The surface that this nanobody covered, on a 4-oxalocrotonate tautomerase-like domain-containing protein from Betaproteobacteria, joined the target's N-terminus, a loop of mixed charge and an arginine-rich helix near the C-terminus.

Target sequence: MPILMLKIAPLQNPERYQALAAALTRLTADILGKRAEVTAVVIDDLPRARWWVGGGAVQGATALLEIGITAGTNTEAEKARFIDAAYRELQRQLAPDGGFELASYVTVRELPATDWGYGGRTQRARQLARSTA

Starting nanobody: QVQLVESGGGLVQAGDSLRLSCAASGLTSDDWAMGWFRQAPGREREFVASILLSTGSKYGTDSVKGRFAISRDNAKNTMYLQMNSLKPEDTAVYYCAAYDPFLDERDLDYWGQGTQVTVSS

Modelled complex:
Amino acid sequence: MPILMLKIAPLQNPERYQALAAALTRLTADILGKRAEVTAVVIDDLPRARWWVGGGAVQGATALLEIGITAGTNTEAEKARFIDAAYRELQRQLAPDGGFELASYVTVRELPATDWGYGGRTQRARQLARSTA
Amino acid sequence: QVQLVESGGGLVQAGDSLRLSCAASGLTSDDWAMGWFRQAPGREREFVASILLSTGSKYGTDSVKGRFAISRDNAKNTMYLQMNSLKPEDTAVYYCAAYDPFLDERDLDYWGQGTQVTVSS
Repeated sequence: MPILMLKIAPLQNPERYQALAAALTRLTADILGKRAEVTAVVIDDLPRARWWVGGGAVQGATALLEIGITAGTNTEAEKARFIDAAYRELQRQLAPDGGFELASYVTVRELPATDWGYGGRTQRARQLARSTA
Repeated sequence: QVQLVESGGGLVQAGDSLRLSCAASGLTSDDWAMGWFRQAPGREREFVASILLSTGSKYGTDSVKGRFAISRDNAKNTMYLQMNSLKPEDTAVYYCAAYDPFLDERDLDYWGQGTQVTVSS
């Protein structure tokens, strides 16, 4: 049940958004074991002039990816593999000819099961309901 | 208790069709997903297709897109997998599953016993 929030520079086109969302959904399922049918990907893009590293505007492509997951549902090894694979996929799609900004971050945000959910219910409430079914 | 019973497996030739059925009982609400998974010898169980019971929304893995179709008969509490243009690579034990699609805990999933599908060349 993850949420992925992706920011990228420079501005992209709709075909790129679709390709990125599809690839990130697949990696999330393959590496983190998440259910693809409810994996959400939200994409924002920016001109390079609004993205700064080391006090300078970025010269190449760059990205910031944040994935929200329920705490305790993935191992350290799985998170490490996801961070590497997601970075490489972003590089492959956004900078196939090189120049991908090294300070492109992938963040795994672990959320307590009490602190997020959907359909008006926390993940903890869903876990408890299913444990007693 | 949730119980799932698969049927419809068998031995077929490449290019043939089969329809798998999964009869479900004990699903007391519509906030479940039902799905098909398969496991070939020596491989991990893999997702094939699913349907969300609340919306009827359907999902399928890329390797079966355009060839397999999931459907559900609400009146009979039965889910189907229509498998067309079968290939030897589709040979596996096919499992029906029922699960909360918004939870990752696999020990909370319900599974059928599986039905063998064998596709000869």

All structures and binding outcomes here were estimated by computation, and none was measured. Numbering ran sequentially along each chain, not by an antibody scheme. Each candidate was made from the best nanobody so far, the incumbent, and compared with it.

## Candidate 1: S50->G, D100->G, D109->S

Binder S50 had hydrogen-bonded to target E37, while D100 had formed salt bridges with target R126 and R130, and D109 with target R35. Replacing all three was predicted to be very harmful. No reliable pose emerged, perhaps because polar links to loop and helix vanished together.

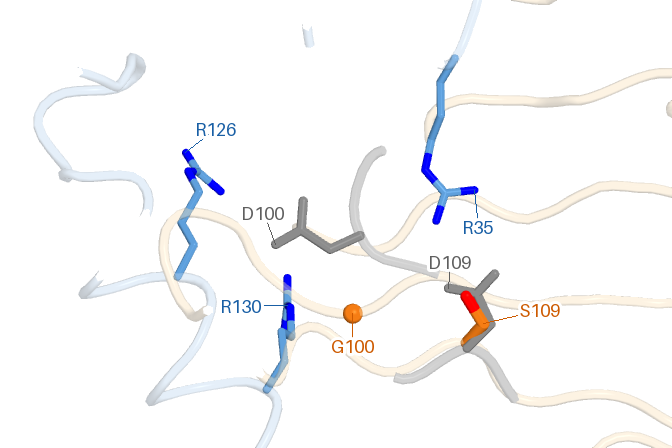
D100->G and D109->S overlaid on the incumbent's pose near target R35, R126 and R130, with old side chains gray, new ones orange and target residues blue. Each close-up shows one of several predicted models, with close polar atoms joined by dashes; some don't hold up in repeat predictions, and the text doesn't count them.

## Candidate 2: Y99->K, P101->D, E105->L

In CDR3, Y99 had contacted target R35 and E37, P101 had grazed target R35 and V38, and E105 had hydrogen-bonded to target Q127. The candidate was much less likely to bind, by the model. It could not be placed confidently, and the three changes in charge could not be judged separately.

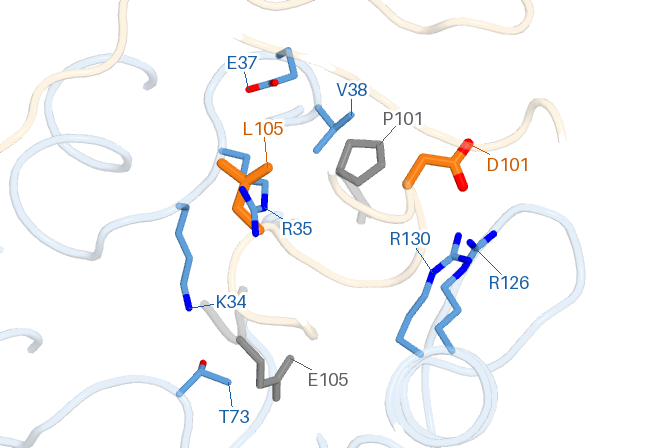
E105->L and P101->D on the incumbent's pose, near target R35, E37 and R126.

## Candidate 3: P101->A

Alanine replaced the CDR3 proline that had brushed target R35 and V38. This was predicted to be harmless but no improvement, so the incumbent stayed. A101 lightly touched the same residues and target M1, suggesting that the ring was dispensable.

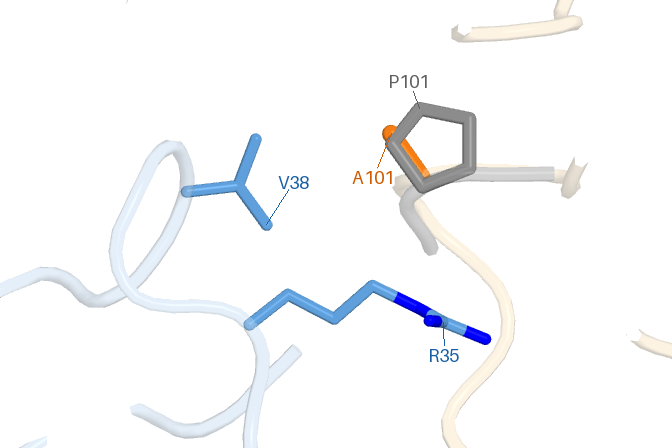
P101->A beside target R35 and V38.

## Candidate 4: D31->S

D31 in CDR1 had formed salt bridges with target R121 and R130. The model found the serine version about as likely to bind, and it was not adopted. S31 made no lasting contact, so those bridges probably contributed little, as is common for solvent-exposed ion pairs.

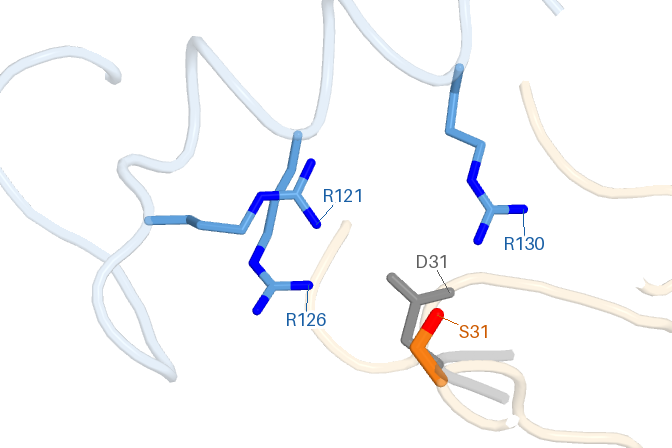
D31->S beside target R121, R126 and R130.

## Candidate 5: F102->P

F102 in CDR3 had rested against target M1, V38, Y118 and R126, its backbone hydrogen-bonded to Q123. Proline was predicted to be helpful, and this candidate became the incumbent. P102 kept those contacts and added a backbone-to-backbone hydrogen bond with target M1. Neighbouring P101 settled against target R35, E37 and V38, although binder L103 and E105 lost hydrogen bonds. Proline's restricted backbone may have held the loop in a better-fitting shape.

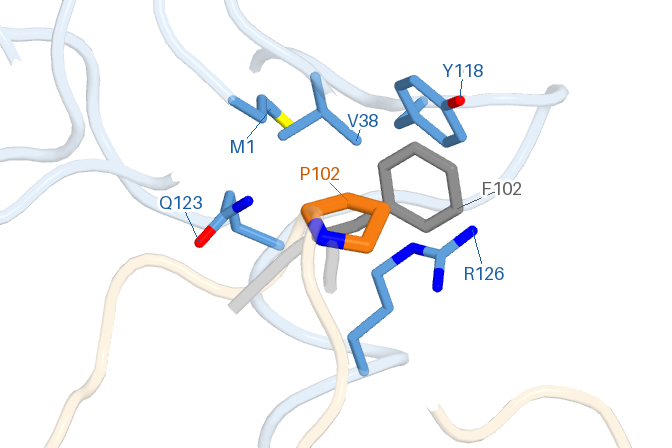
F102->P among target M1, V38, Y118, Q123 and R126.

## Candidate 6: P102->Y, R106->K, L108->Q

Within CDR3, P102 had hydrogen-bonded to target M1, R106 had paired with target E78, and L108 had lain against target Q127, R130 and S131. The changes left the nanobody less likely to bind, by the model. Y102 lost target M1, K106 traded the salt bridge for a bond to the backbone of target G33, and Q108 retained only target R130. Like phenylalanine, tyrosine lacked proline's backbone bond to M1, one possible cause among several.

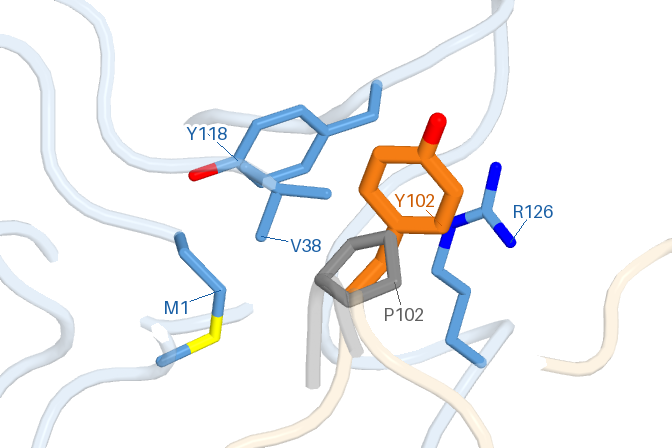
P102->Y among target M1, V38, Y118 and R126.

## Candidate 7: L103->D, D104->H, R106->H

In CDR3, L103 had leaned on target R126, Q127 and R130, D104 had hydrogen-bonded to target M1, T70 and Q123, and R106 had paired with target E78. The combination was predicted to be severely harmful. It gave no dependable pose, plausibly because both nonpolar packing and a hydrogen-bond network were disturbed.

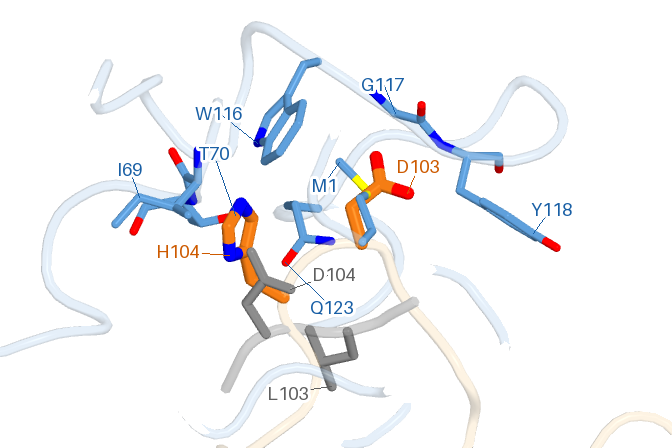
D104->H and L103->D on the incumbent's pose, near target M1, T70 and Q123.

## Candidate 8: W32->E, P101->V, L103->Y

W32 in CDR1 and L103 in CDR3 had both touched target R130, while P101 had met target R35, E37 and V38. By the model, binding became far less likely. With no trustworthy pose, contacts could not show which change was responsible.

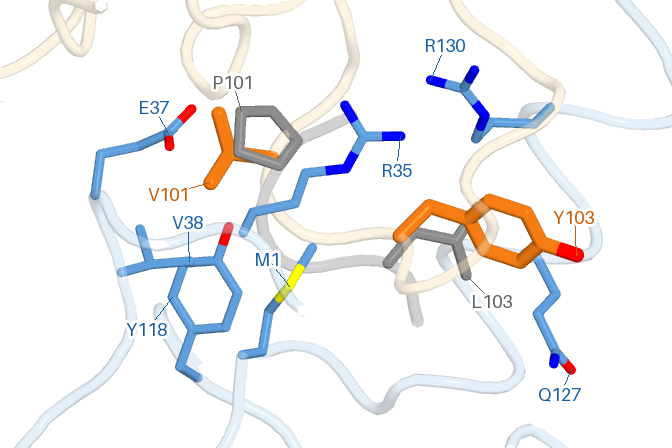
L103->Y and P101->V near target R35, V38, Q127 and R130.

## Candidate 9: P101->W

Tryptophan replaced the CDR3 proline lying against target R35, E37 and V38. This single change was predicted to be very harmful, and no convincing complex formed. Since alanine had been tolerated earlier, the large indole probably lacked room.

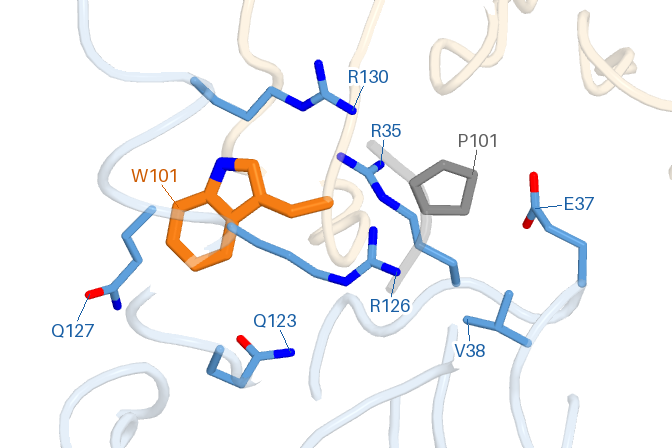
P101->W on the incumbent's pose, near target R35, E37 and V38.

## Candidate 10: Y59->F, Y99->R, D100->N

Y59 in CDR2 and Y99 in CDR3 had both contacted target E37, and binder D100 had bridged target R126 and R130. The model rated this candidate much less likely to bind. Its pose was uncertain, but adding a positive charge and removing a negative one may have been unfavorable beside the target's arginines.

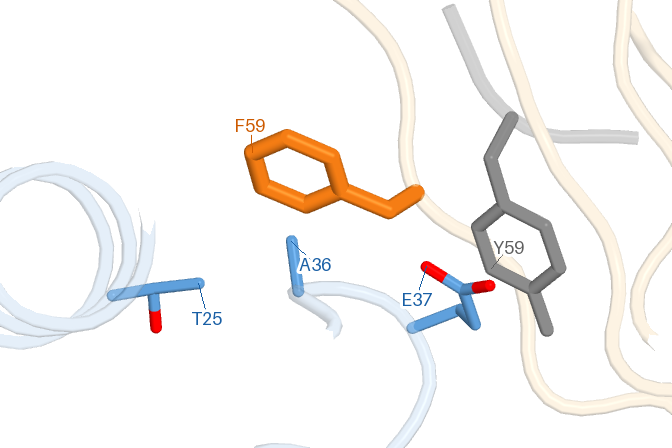
Y59->F near target T25, A36 and E37.

## Candidate 11: A33->S, S57->I, P101->A

Neither A33 in CDR1 nor S57 in CDR2 had made steady contact, whereas P101 had pressed on target R35, E37 and V38. Together the changes were predicted to be helpful, and all three passed into the new incumbent. S33 hydrogen-bonded to target E37, I57 packed against it, and A101 only skimmed the loop. Binder D31 shifted from target R121 and R130 to Y118 and R126. Fuller enclosure of the glutamate was a plausible explanation, although no single change could be credited.

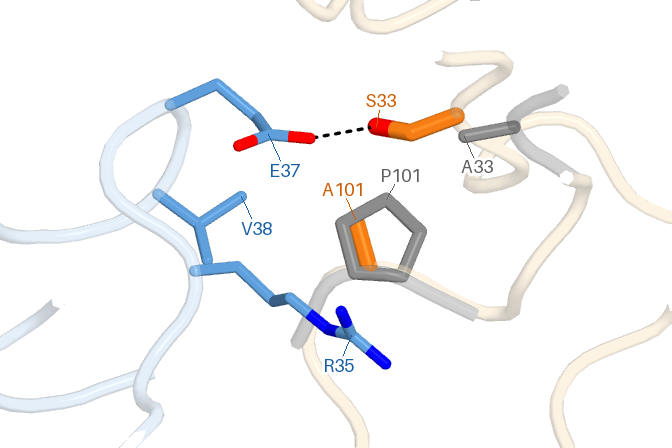
P101->A and A33->S beside target R35, E37 and V38.

## Candidate 12: S50->Y, D109->Y, Y110->F

S50 in CDR2 had hydrogen-bonded to target E37; in CDR3, D109 had paired with target R35 and Y110 had grazed target A133. The set was predicted to be strongly harmful. No reliable pose remained, possibly owing to crowding around E37 and the missing salt bridge.

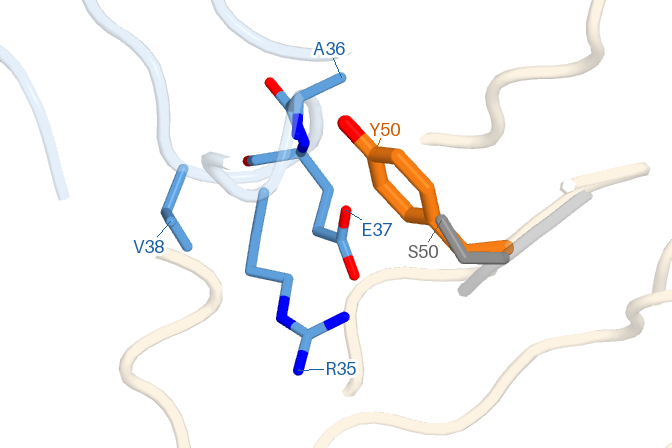
S50->Y on the incumbent's pose, near target R35, A36, E37 and V38.

## Candidate 13: D31->Y, A101->P, L108->I

Binder D31 had contacted target Y118 and R126, A101 had skimmed the target loop, and L108 had rested on target R130. This candidate was far less likely to bind, by the model. Y31 hydrogen-bonded to target R121, P101 regained its loop packing, and I108 merely brushed target R35. Target R130 gained a salt bridge with binder E105 but lost binder W32 and D100. That rearrangement may have outweighed the new contacts.

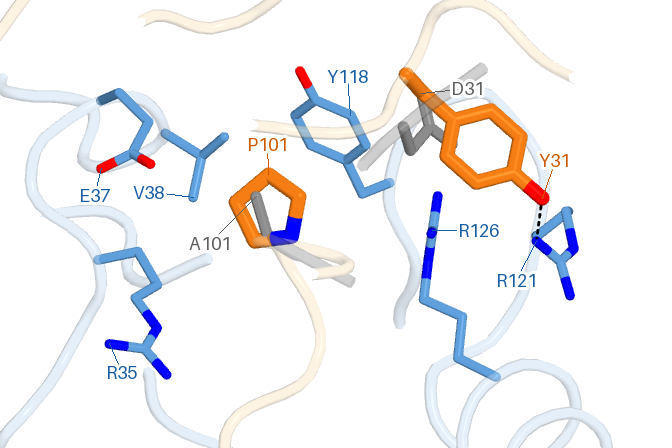
A101->P and D31->Y near target R35, E37, Y118, R121 and R126.

## Candidate 14: S29->I

S29 in CDR1 had only just reached target R121 and R130. Isoleucine was predicted to be harmless, without displacing the incumbent. I29 still grazed target R121, consistent with a peripheral position, and binder W32 lost its packing against target R130 at no evident cost.

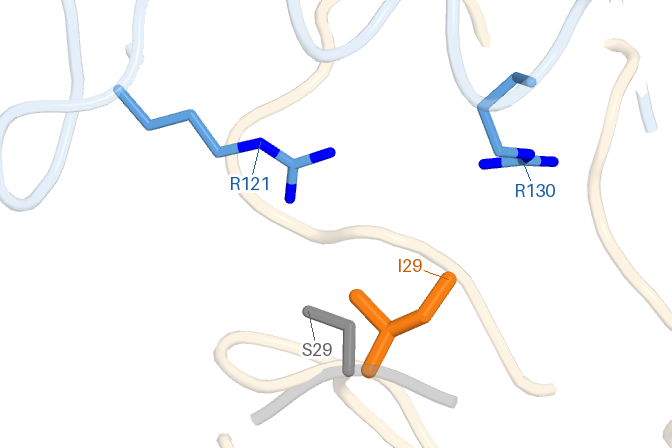
S29->I near target R121 and R130.

## Candidate 15: L103->I

L103 in CDR3 had spanned target R126, Q127 and R130. Substituting its isomer was predicted to be harmful. I103 kept the first two contacts but missed R130, which also parted from binder W32 and D100. Branching closer to the backbone probably made the side chain a poorer support for that arginine.

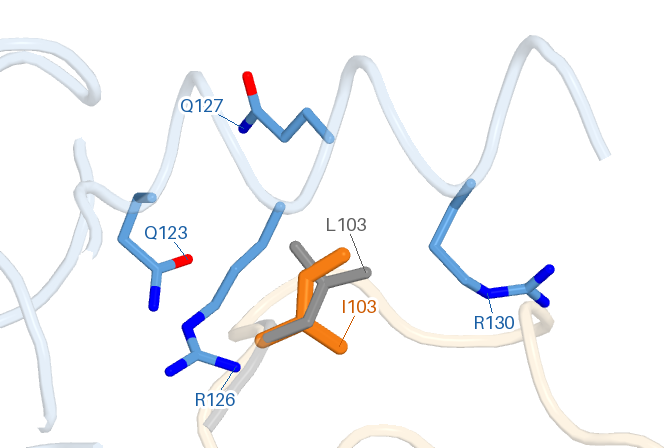
L103->I beside target Q123, R126, Q127 and R130.

## Candidate 16: I57->W, Y99->R, E105->D

Binder I57 had touched target E37, Y99 had engaged target R35 and E37, and E105 had hydrogen-bonded to target Q127. The model judged binding much less likely and found no secure pose. Added bulk, repulsion from target R35 or aspartate's shorter reach could each have contributed.

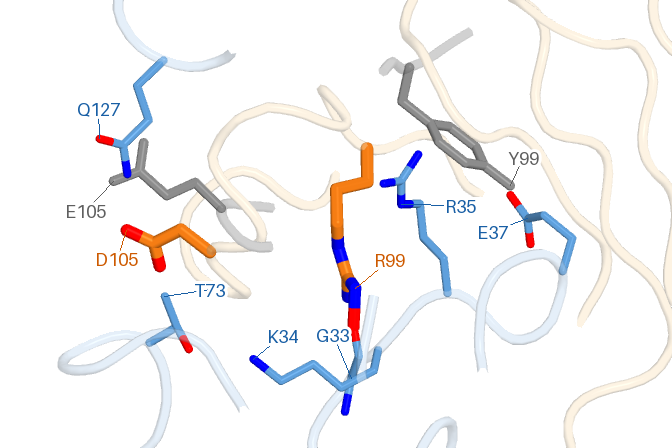
E105->D and Y99->R near target R35, E37 and Q127.

## The resulting design

Candidate 11 was the best overall and was far more likely to bind than the starting nanobody, by the model, although its predicted interface was only moderately confident. It carried A33->S, S57->I, P101->A and F102->P.

Final sequence: QVQLVESGGGLVQAGDSLRLSCAASGLTSDDWSMGWFRQAPGREREFVASILLSTGIKYGTDSVKGRFAISRDNAKNTMYLQMNSLKPEDTAVYYCAAYDAPLDERDLDYWGQGTQVTVSS

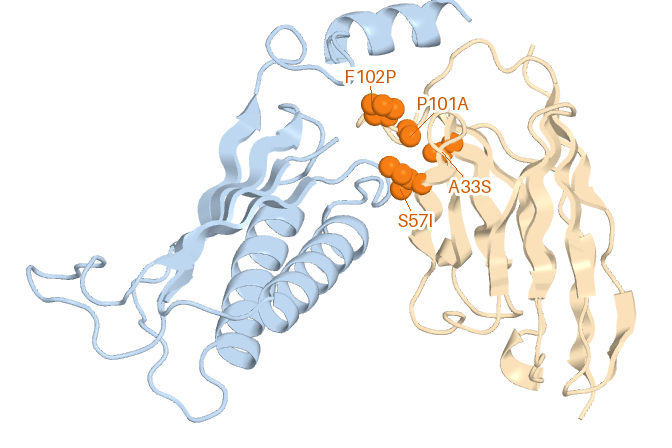
The whole final complex, with the target pale blue, the binder pale orange and side chains that differ from the start as orange spheres.

The predictions favored a compact centre in CDR3: a small residue at 101, proline at 102 against target M1, Y118 and R126, and leucine at 103 reaching target R130. These preferences had the clearest support, since each was tested by a single change.

Around that centre, they favored acidic side chains facing the target's basic ones, with binder D100 opposite R126 and R130, D104 opposite K34, and D109 opposite R35. Target E37 was best met by hydroxyl groups from binder S33, S50 and Y99, with nonpolar I57 alongside. Evidence for these positions came only from combined changes.

Binder positions 29 and 31 tolerated isoleucine and serine, respectively. The predictions argued against bulk at 101 and isoleucine at 103 and, less specifically, against combinations that removed the CDR3 aspartates, put a positive charge at 99 or separated binder D100 from target R130.